Side-chain choices in a minibinder against CsoR

The target was the copper-sensing transcriptional repressor CsoR from Burkholderiales.

Target sequence: MSDQPCTGSCSPAPQPSGVGHGGSRYRSEHQRDVVNRLKRIEGQVRALIEMVEAGRPCEDVAQQMSAARKAMDKAFFRMMACSVMESVAVADDETLREVERSTRILEKYA

Starting binder sequence: GPTKEETLRALERAKKAVEEQLAKIEELEASLGEPNEQVANLRNGLKLLIMMADVIYSGASRITEEELYEQVQILITLARIVIKQSRKVIAAAQ

Predicted structure:
């Protein structure tokens, strides 16, 4: 159980038919979003390396590093929140809507 | 609104509640004597909530009071959902 992919969609939209397939498509889209966030962080780290090598002021390096840490926290929150909701497996529509709303808030503020 | 100190105390209370529920679900899991996917998933969800709480705590200095409050409220909401489901599963097993 601990090797579940850390990418999942936690807010599949209910559909009149084909409900099971909708969850898989949403998971793939959120996986791509997480990958894109991580690629952005990779670029931030690469920029940090160049700044240090160039002898940029510590204040400039620290500001860029803080931004990278914040971006990593946002990616972590997104992945973990979705994984938590997948762990409950069984949810009613009210619970799913609450999770979806909470997940959107996390993305905005994390 | 709440200060960072007040918000972090709420975070610690939520983390403690999750830890207490984790112990209960682990006790149920041990008593079943065989694998149960639903119970294992709940255990993992509770463990993930603890990790989320730790990340919020360690990152608190990098965000504003308002941002911290929003993160902690979201954690509390997720914790309530998982704890509620965990309690239902434990009750059904009795």
């Amino acid at each position: 159980m601990s090797d579940q992919p850390c990418t999942g969609s936690c807010s599949p939209a209910p559909q009149p038919s084909g409900v099971g397939h909708g969850g898989s498509r949403y998971r793939s889209e959120h996986q791509r979003d997480v990958v894109n966030r991580l690629k952005r962080i990779e670029g931030q780290v690469r920029a940090l390396i160049e700044m240090v090598e160039a002898g940029r002021p510590c204040e400039d390096v620290a500001q860029q590093m803080s931004a990278a840490r914040k971006a990593m926290d946002k990616a972590f929150f997104r992945m973990m929140a979705c994984s938590v909701m997948e762990s409950v497996a069984v949810a009613d529509d009210e619970t799913l809507r609450e999770v979806e709303r909470s997940t959107r808030i996390l993305e905005k503020y994390a | 609104g709440p200060t960072k100190e007040e918000t972090l105390r709420a975070l610690e209370r939520a983390k403690k509640a999750v830890e207490e529920q984790l112990a209960k679900i682990e006790e149920l899991e041990a008593s079943l004597g065989e694998p149960n996917e639903q119970v294992a998933n709940l255990r993992n969800g509770l463990k993930l909530l603890i990790m989320m709480a730790d990340v919020i705590y360690s990152g608190a200095s990098r965000i504003t009071e308002e941002e911290l409050y929003e993160q902690v409220q979201i954690l509390i909401t997720l914790a309530r959902i998982v704890i509620k489901q965990s309690r239902k599963v434990i009750a059904a097993a009795q």

All structures and outcomes described here were predicted by a model, and none was verified by measurement.

1. The first candidate, L78A/Q85E, was predicted to bind worse than the starting binder, which served as the initial reference. Both positions lay in binder helix 3, where L78 had grazed target L106 and Q85 had rested against target V88. The mutant could not be placed on the target with confidence, so its contacts were unknown. Removing a hydrophobic side chain or putting a charge beside a valine could each have been costly.

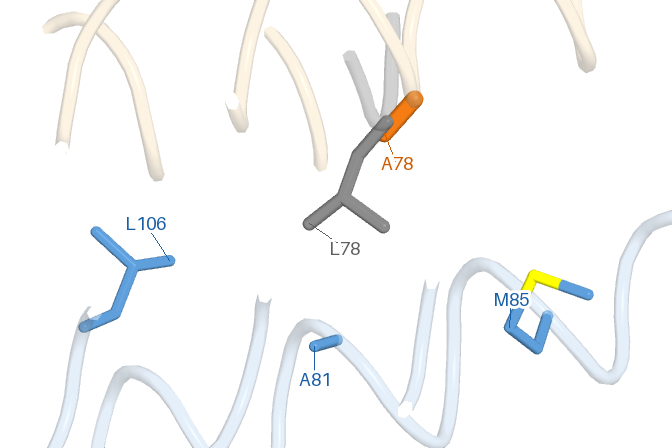
The binder's L78A site, with the old side chain in gray, the new one in orange, and target A81, M85 and L106 in blue. Here and below, any dashes link polar atoms that lie close in one sampled model; only those that persist from model to model count as bonds in the text.

2. S61E/L78A also gave a predicted loss, and the starting binder remained the reference. Binder S61, in helix 2, had made no consistent contact with the target, and again no reliable binding arrangement emerged. Since both candidates shared L78A, the leucine probably mattered more than its light contact with target L106 suggested, although that mutation was never tested alone.

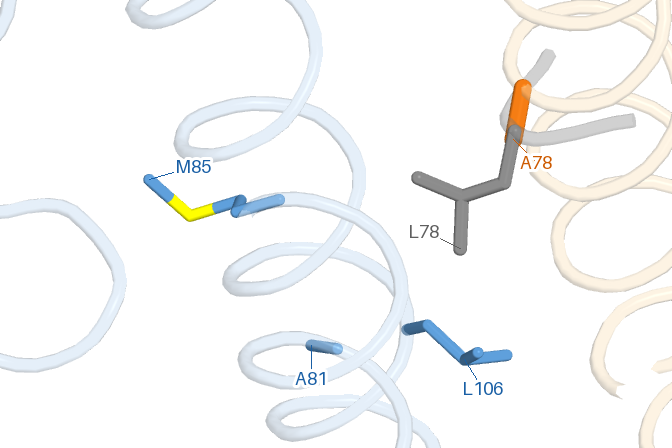
Binder mutation L78A with target A81, M85 and L106.

3. L48A/I63K produced a large predicted gain and became the reference. In binder helix 2, L48 had lain against target M80 and S83, whereas A48 met only M80. In a binder loop, I63 had lacked a stable target contact, while K63 brushed target Y109 and A110. Further along helix 2, binder M51 gained a contact with target F76, and binder V55 with target D73. The smaller alanine may have let the helix settle more fully against the target, but its contribution could not be separated from the lysine's.

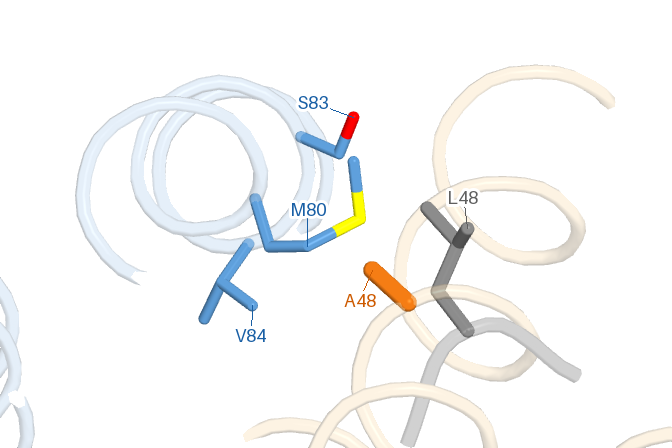
Binder mutation L48A with target M80, S83 and V84.

4. A48F was strongly disfavored by the calculation, so alanine stayed. The phenylalanine kept the contact with target M80 and reached S83, much as the original leucine had. Both bulky residues thus touched more of the target than alanine did, yet belonged to much poorer designs. This single mutation supported the inference that the site had little room, and that a large side chain hindered the close approach of the helices.

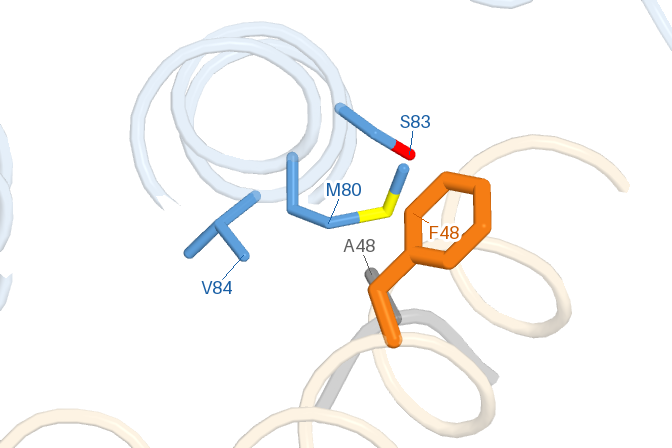
Binder mutation A48F with target M80, S83 and V84.

5. I56M left predicted affinity about the same and was not kept. Binder I56, in helix 2, had leaned on target F77. The longer, more flexible methionine preserved that contact and extended to target L106, while binder V55 lost its contact with target D73. Either hydrophobic residue appeared able to cover the aromatic ring, and the extra reach brought no net benefit.

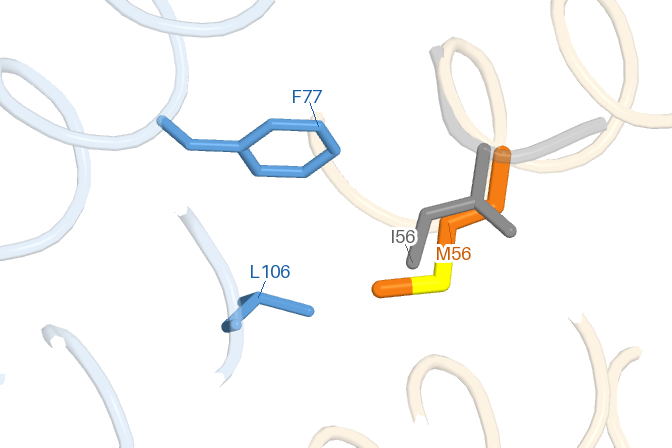
Binder mutation I56M with target F77 and L106.

6. N41H/I56V was neither favored nor disfavored by the calculation, and the reference stood. Both mutations, in binder helix 2, preserved the existing partners: histidine lay against target E86 as asparagine had, and valine still met target F77. Together with the methionine variant, this suggested that binder position 56 accepted nonpolar side chains of several sizes.

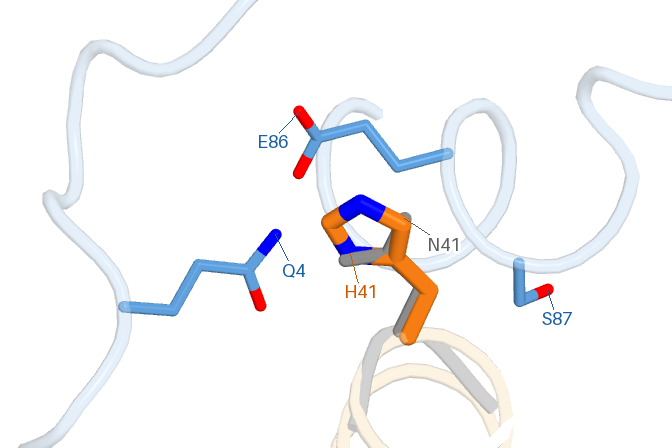
Binder mutation N41H with target Q4, E86 and S87.

7. L42H/I81V was predicted to bind about as well as the reference and was set aside. In binder helix 2, L42 had rested on target S87, and histidine instead formed a hydrogen bond to that residue's backbone. In helix 3, shortening I81 to valine kept the contact with target V99 but gave up E98, while binder V82 settled against target V88. Valine retained the branched, nonpolar character of isoleucine, which may explain why it was tolerated.

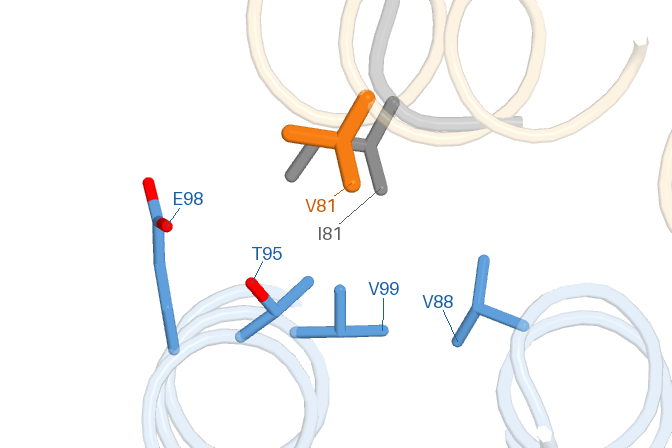
Binder mutation I81V with target V88, T95, E98 and V99.

8. K47T made no appreciable difference to predicted binding and was not carried forward. The lysine, in binder helix 2, had only skimmed target M1, and the shorter threonine had no lasting target contact. A glancing touch at the very end of the target chain probably contributed little.

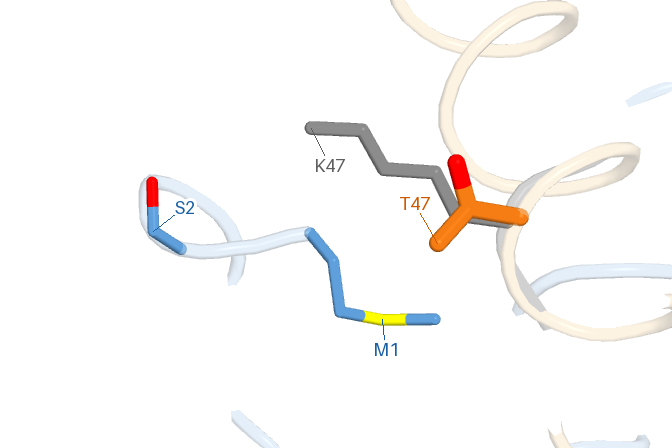
Binder mutation K47T with target M1 and S2.

9. V82K was expected to reduce affinity sharply and was rejected. Binder V82, in helix 3, had lightly touched target V84, S87 and V88. Lysine pressed against S87 and formed hydrogen bonds to its side chain and to the backbones of V84 and S87. Binder N41 and M52 gained contacts with target S87 and V84, respectively, but binder Q85 lost target V88. The new bonds probably could not repay the cost of crowding a long, charged side chain beside the target's valines and partly removing it from water.

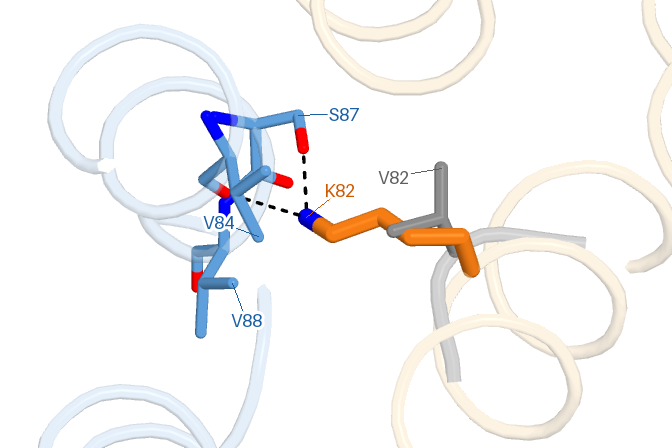
Binder mutation V82K with target V84, S87 and V88.

10. I74A was expected to enhance affinity, and it joined L48A/I63K in the reference. Alanine, in binder helix 3, met the same target residues as isoleucine had: S102, I105 and L106. The differences lay around it, where binder T77 gained a contact with target E98, binder L78 with target L106, and binder I81 with target T95. Binder M51 lost target F76. Trimming the side chain seemed to let more of helix 3 lie against the target.

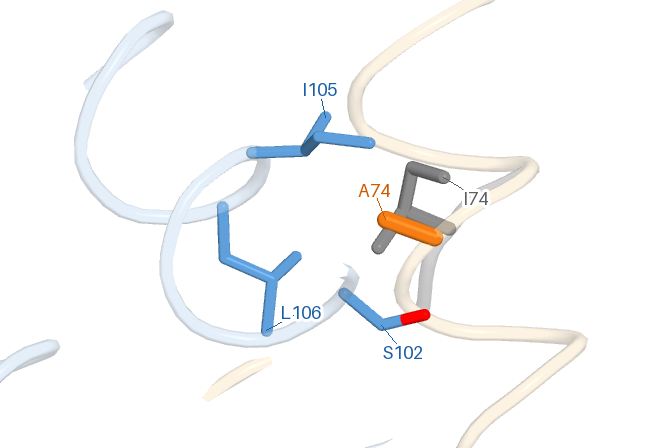
Binder mutation I74A with target S102, I105 and L106.

11. With N44H/Q71F, predicted affinity stayed level and the reference was retained. Binder position 44, in helix 2, only grazed target S83 with either residue. In helix 3, Q71 had contacted target L106 and Y109 and hydrogen-bonded to the L106 backbone; phenylalanine gave up that bond but added target F77. Binder K63 and E70 gained hydrogen bonds to target Y109, and binder L78 reached target V84, while the salt bridge from binder R62 to target D73 disappeared. These exchanges may have roughly cancelled.

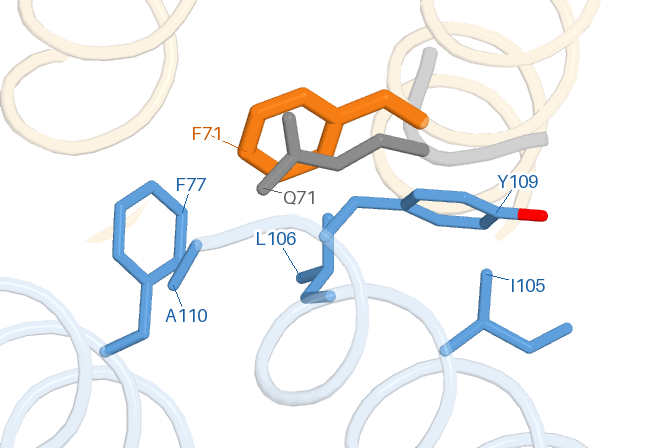
Binder mutation Q71F with target F77, I105, L106, Y109 and A110.

12. Q38R/N44R brought neither a predicted gain nor a loss, and was not adopted. Both sites lay in binder helix 2. Position 38 remained in faint contact with target V90, while R44 exchanged a light touch on target S83 for a hydrogen bond to target Q4. That bond, near the target's N terminus, probably had to compete with water and offered little advantage.

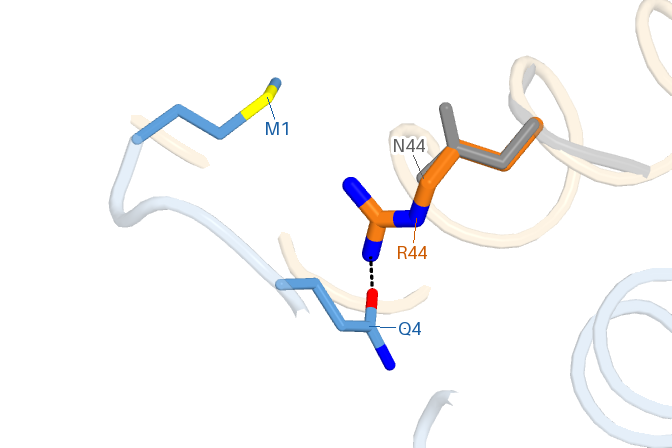
Binder mutation N44R with target M1 and Q4.

13. I81Q caused a large predicted loss, so isoleucine was retained. Binder I81 had nestled among target T95, E98 and V99. With glutamine there, the binder adopted a different pose, in which the new side chain merely brushed target Y109. Given that valine had been tolerated, the likely explanation was that this part of helix 3 needed a hydrophobic anchor, which a polar amide could not supply.

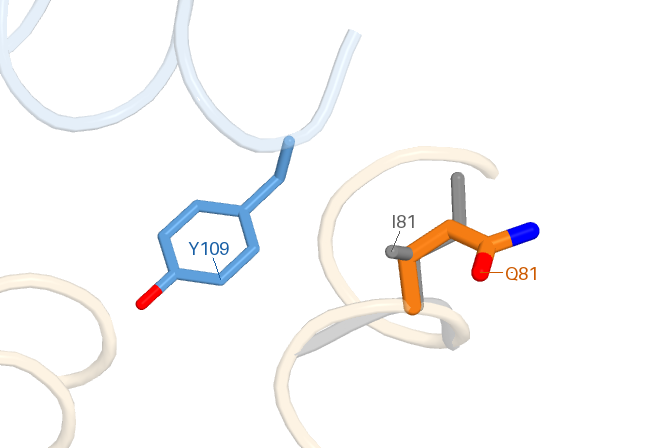
Binder mutation I81Q with target Y109, the old binder being laid onto the new pose.

14. I56L/A74S was predicted to bind much like the reference and did not replace it. Binder L56 kept target F77 and added L106, whereas binder S74 kept target S102 and I105 but lost L106. Binder M52 and L78 also lost target L106, while binder K63 gained a hydrogen bond to the backbone of target Y109 and binder I81 reached target V88. The result was consistent with small size mattering more than strict hydrophobicity at position 74, though the leucine could have masked a cost.

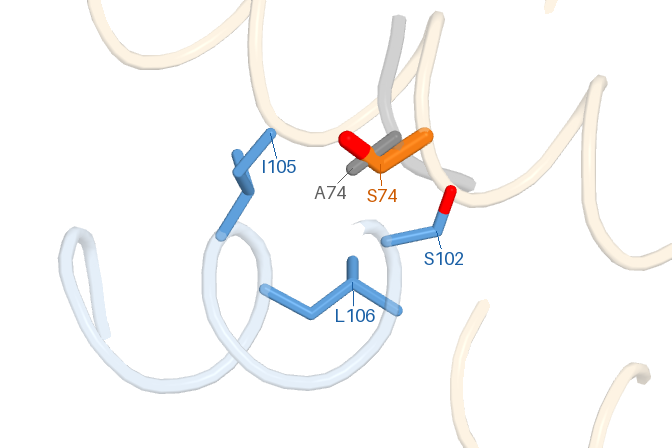
Binder mutation A74S with target S102, I105 and L106.

15. E67K had essentially no effect on predicted affinity, and glutamate stayed. In binder helix 3, both side chains lay against target Y109. Each has methylene groups that can rest on an aromatic ring, so the tolerance of a charge reversal suggested that this contact depended little on the charged tip.

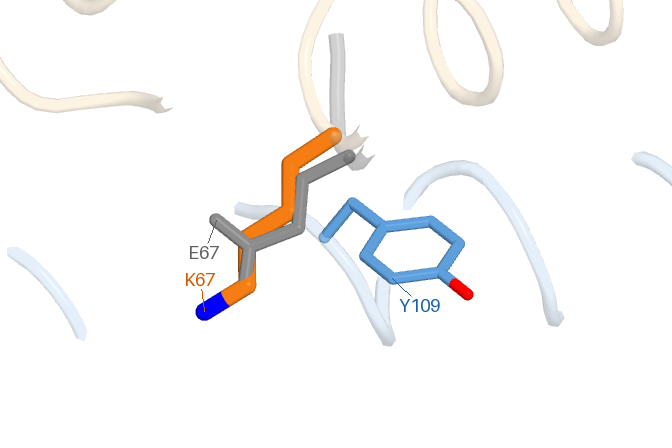
Binder mutation E67K with target Y109.

16. The calculation was similarly indifferent to E67W, which was not kept. Tryptophan took over the glutamate's contact with target Y109, but its broad ring brought no evident advantage. With acidic, basic and aromatic residues all faring alike, binder position 67 appeared to lie at a permissive edge of the interface.

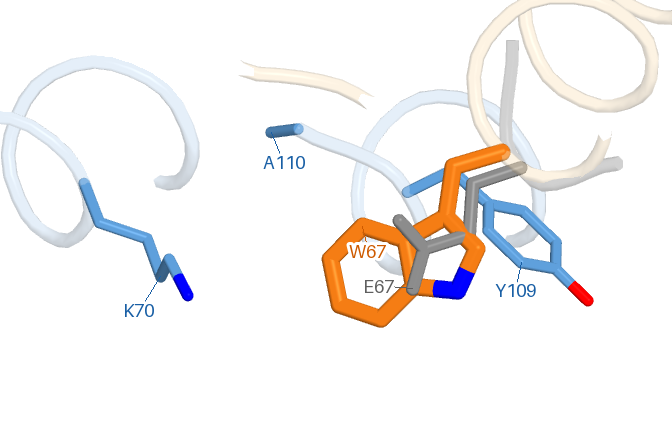
Binder mutation E67W with target K70, Y109 and A110.

17. V55E was expected to leave affinity roughly unchanged, and the reference held. Binder V55, in helix 2, had sat against target F76 and F77. Glutamate maintained both contacts while bringing its negative charge close to that of target D73. Its methylene groups may have stood in for valine, but the contacts did not explain why the like charges carried no clear penalty.

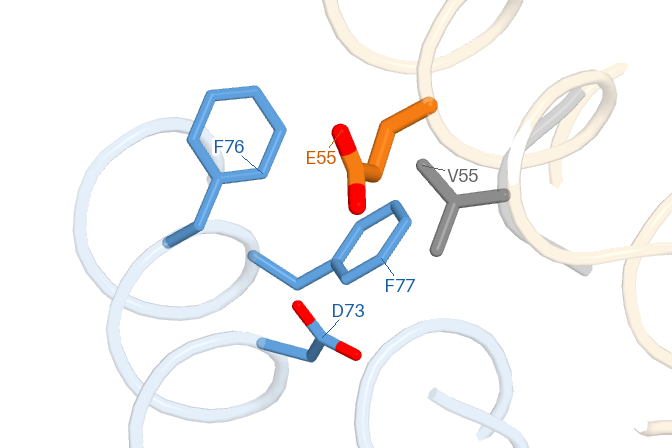
Binder mutation V55E with target D73, F76 and F77.

The best design overall was candidate 10, which carried L48A/I63K/I74A and was predicted to bind far better than the starting binder.

Final binder sequence: GPTKEETLRALERAKKAVEEQLAKIEELEASLGEPNEQVANLRNGLKALIMMADVIYSGASRKTEEELYEQVQALITLARIVIKQSRKVIAAAQ

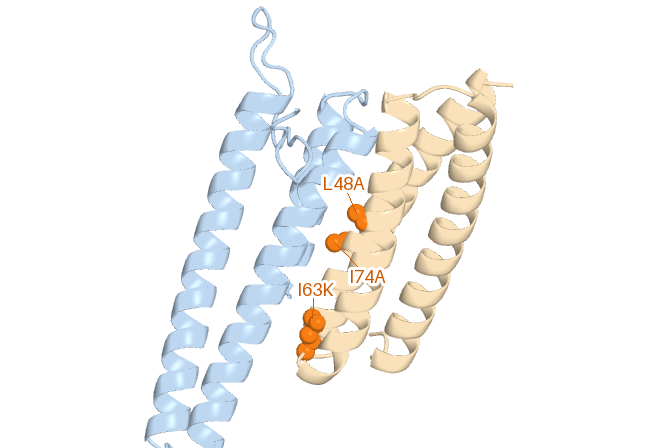
The whole final complex, with the target in pale blue, the binder in pale orange and the side chains changed by L48A/I63K/I74A as orange spheres.

Against CsoR, the predictions favored two binder helices fitted closely to a largely hydrophobic, helical surface. From helix 2, binder A48, L49, M51, M52, V55 and I56 covered the patch formed by target F76, F77, M80 and V84. From helix 3, binder A74, L78 and I81 followed the target from T95 to L106, while binder V82 and Q85 met target V88. Polar contacts accompanied this core: salt bridges from binder R62 and R80 to target D73 and E98, respectively, and a hydrogen bond from binder Q71 to the backbone of target L106. Their individual value was not tested.

The predictions favored small side chains at binder positions 48 and 74, a branched hydrophobic residue at 81, valine over lysine at 82, and probably leucine at 78. Lysine at 63 was retained without separate evidence of benefit. Position 56 accepted several nonpolar residues, and the mutations tried at 38, 41, 42, 44, 47, 55, 67 and 71, some only in pairs, made little difference. The calculation disfavored bulk at 48 and 74, a polar amide at 81 and a long, charged side chain at 82, even where the larger residue added contacts or hydrogen bonds.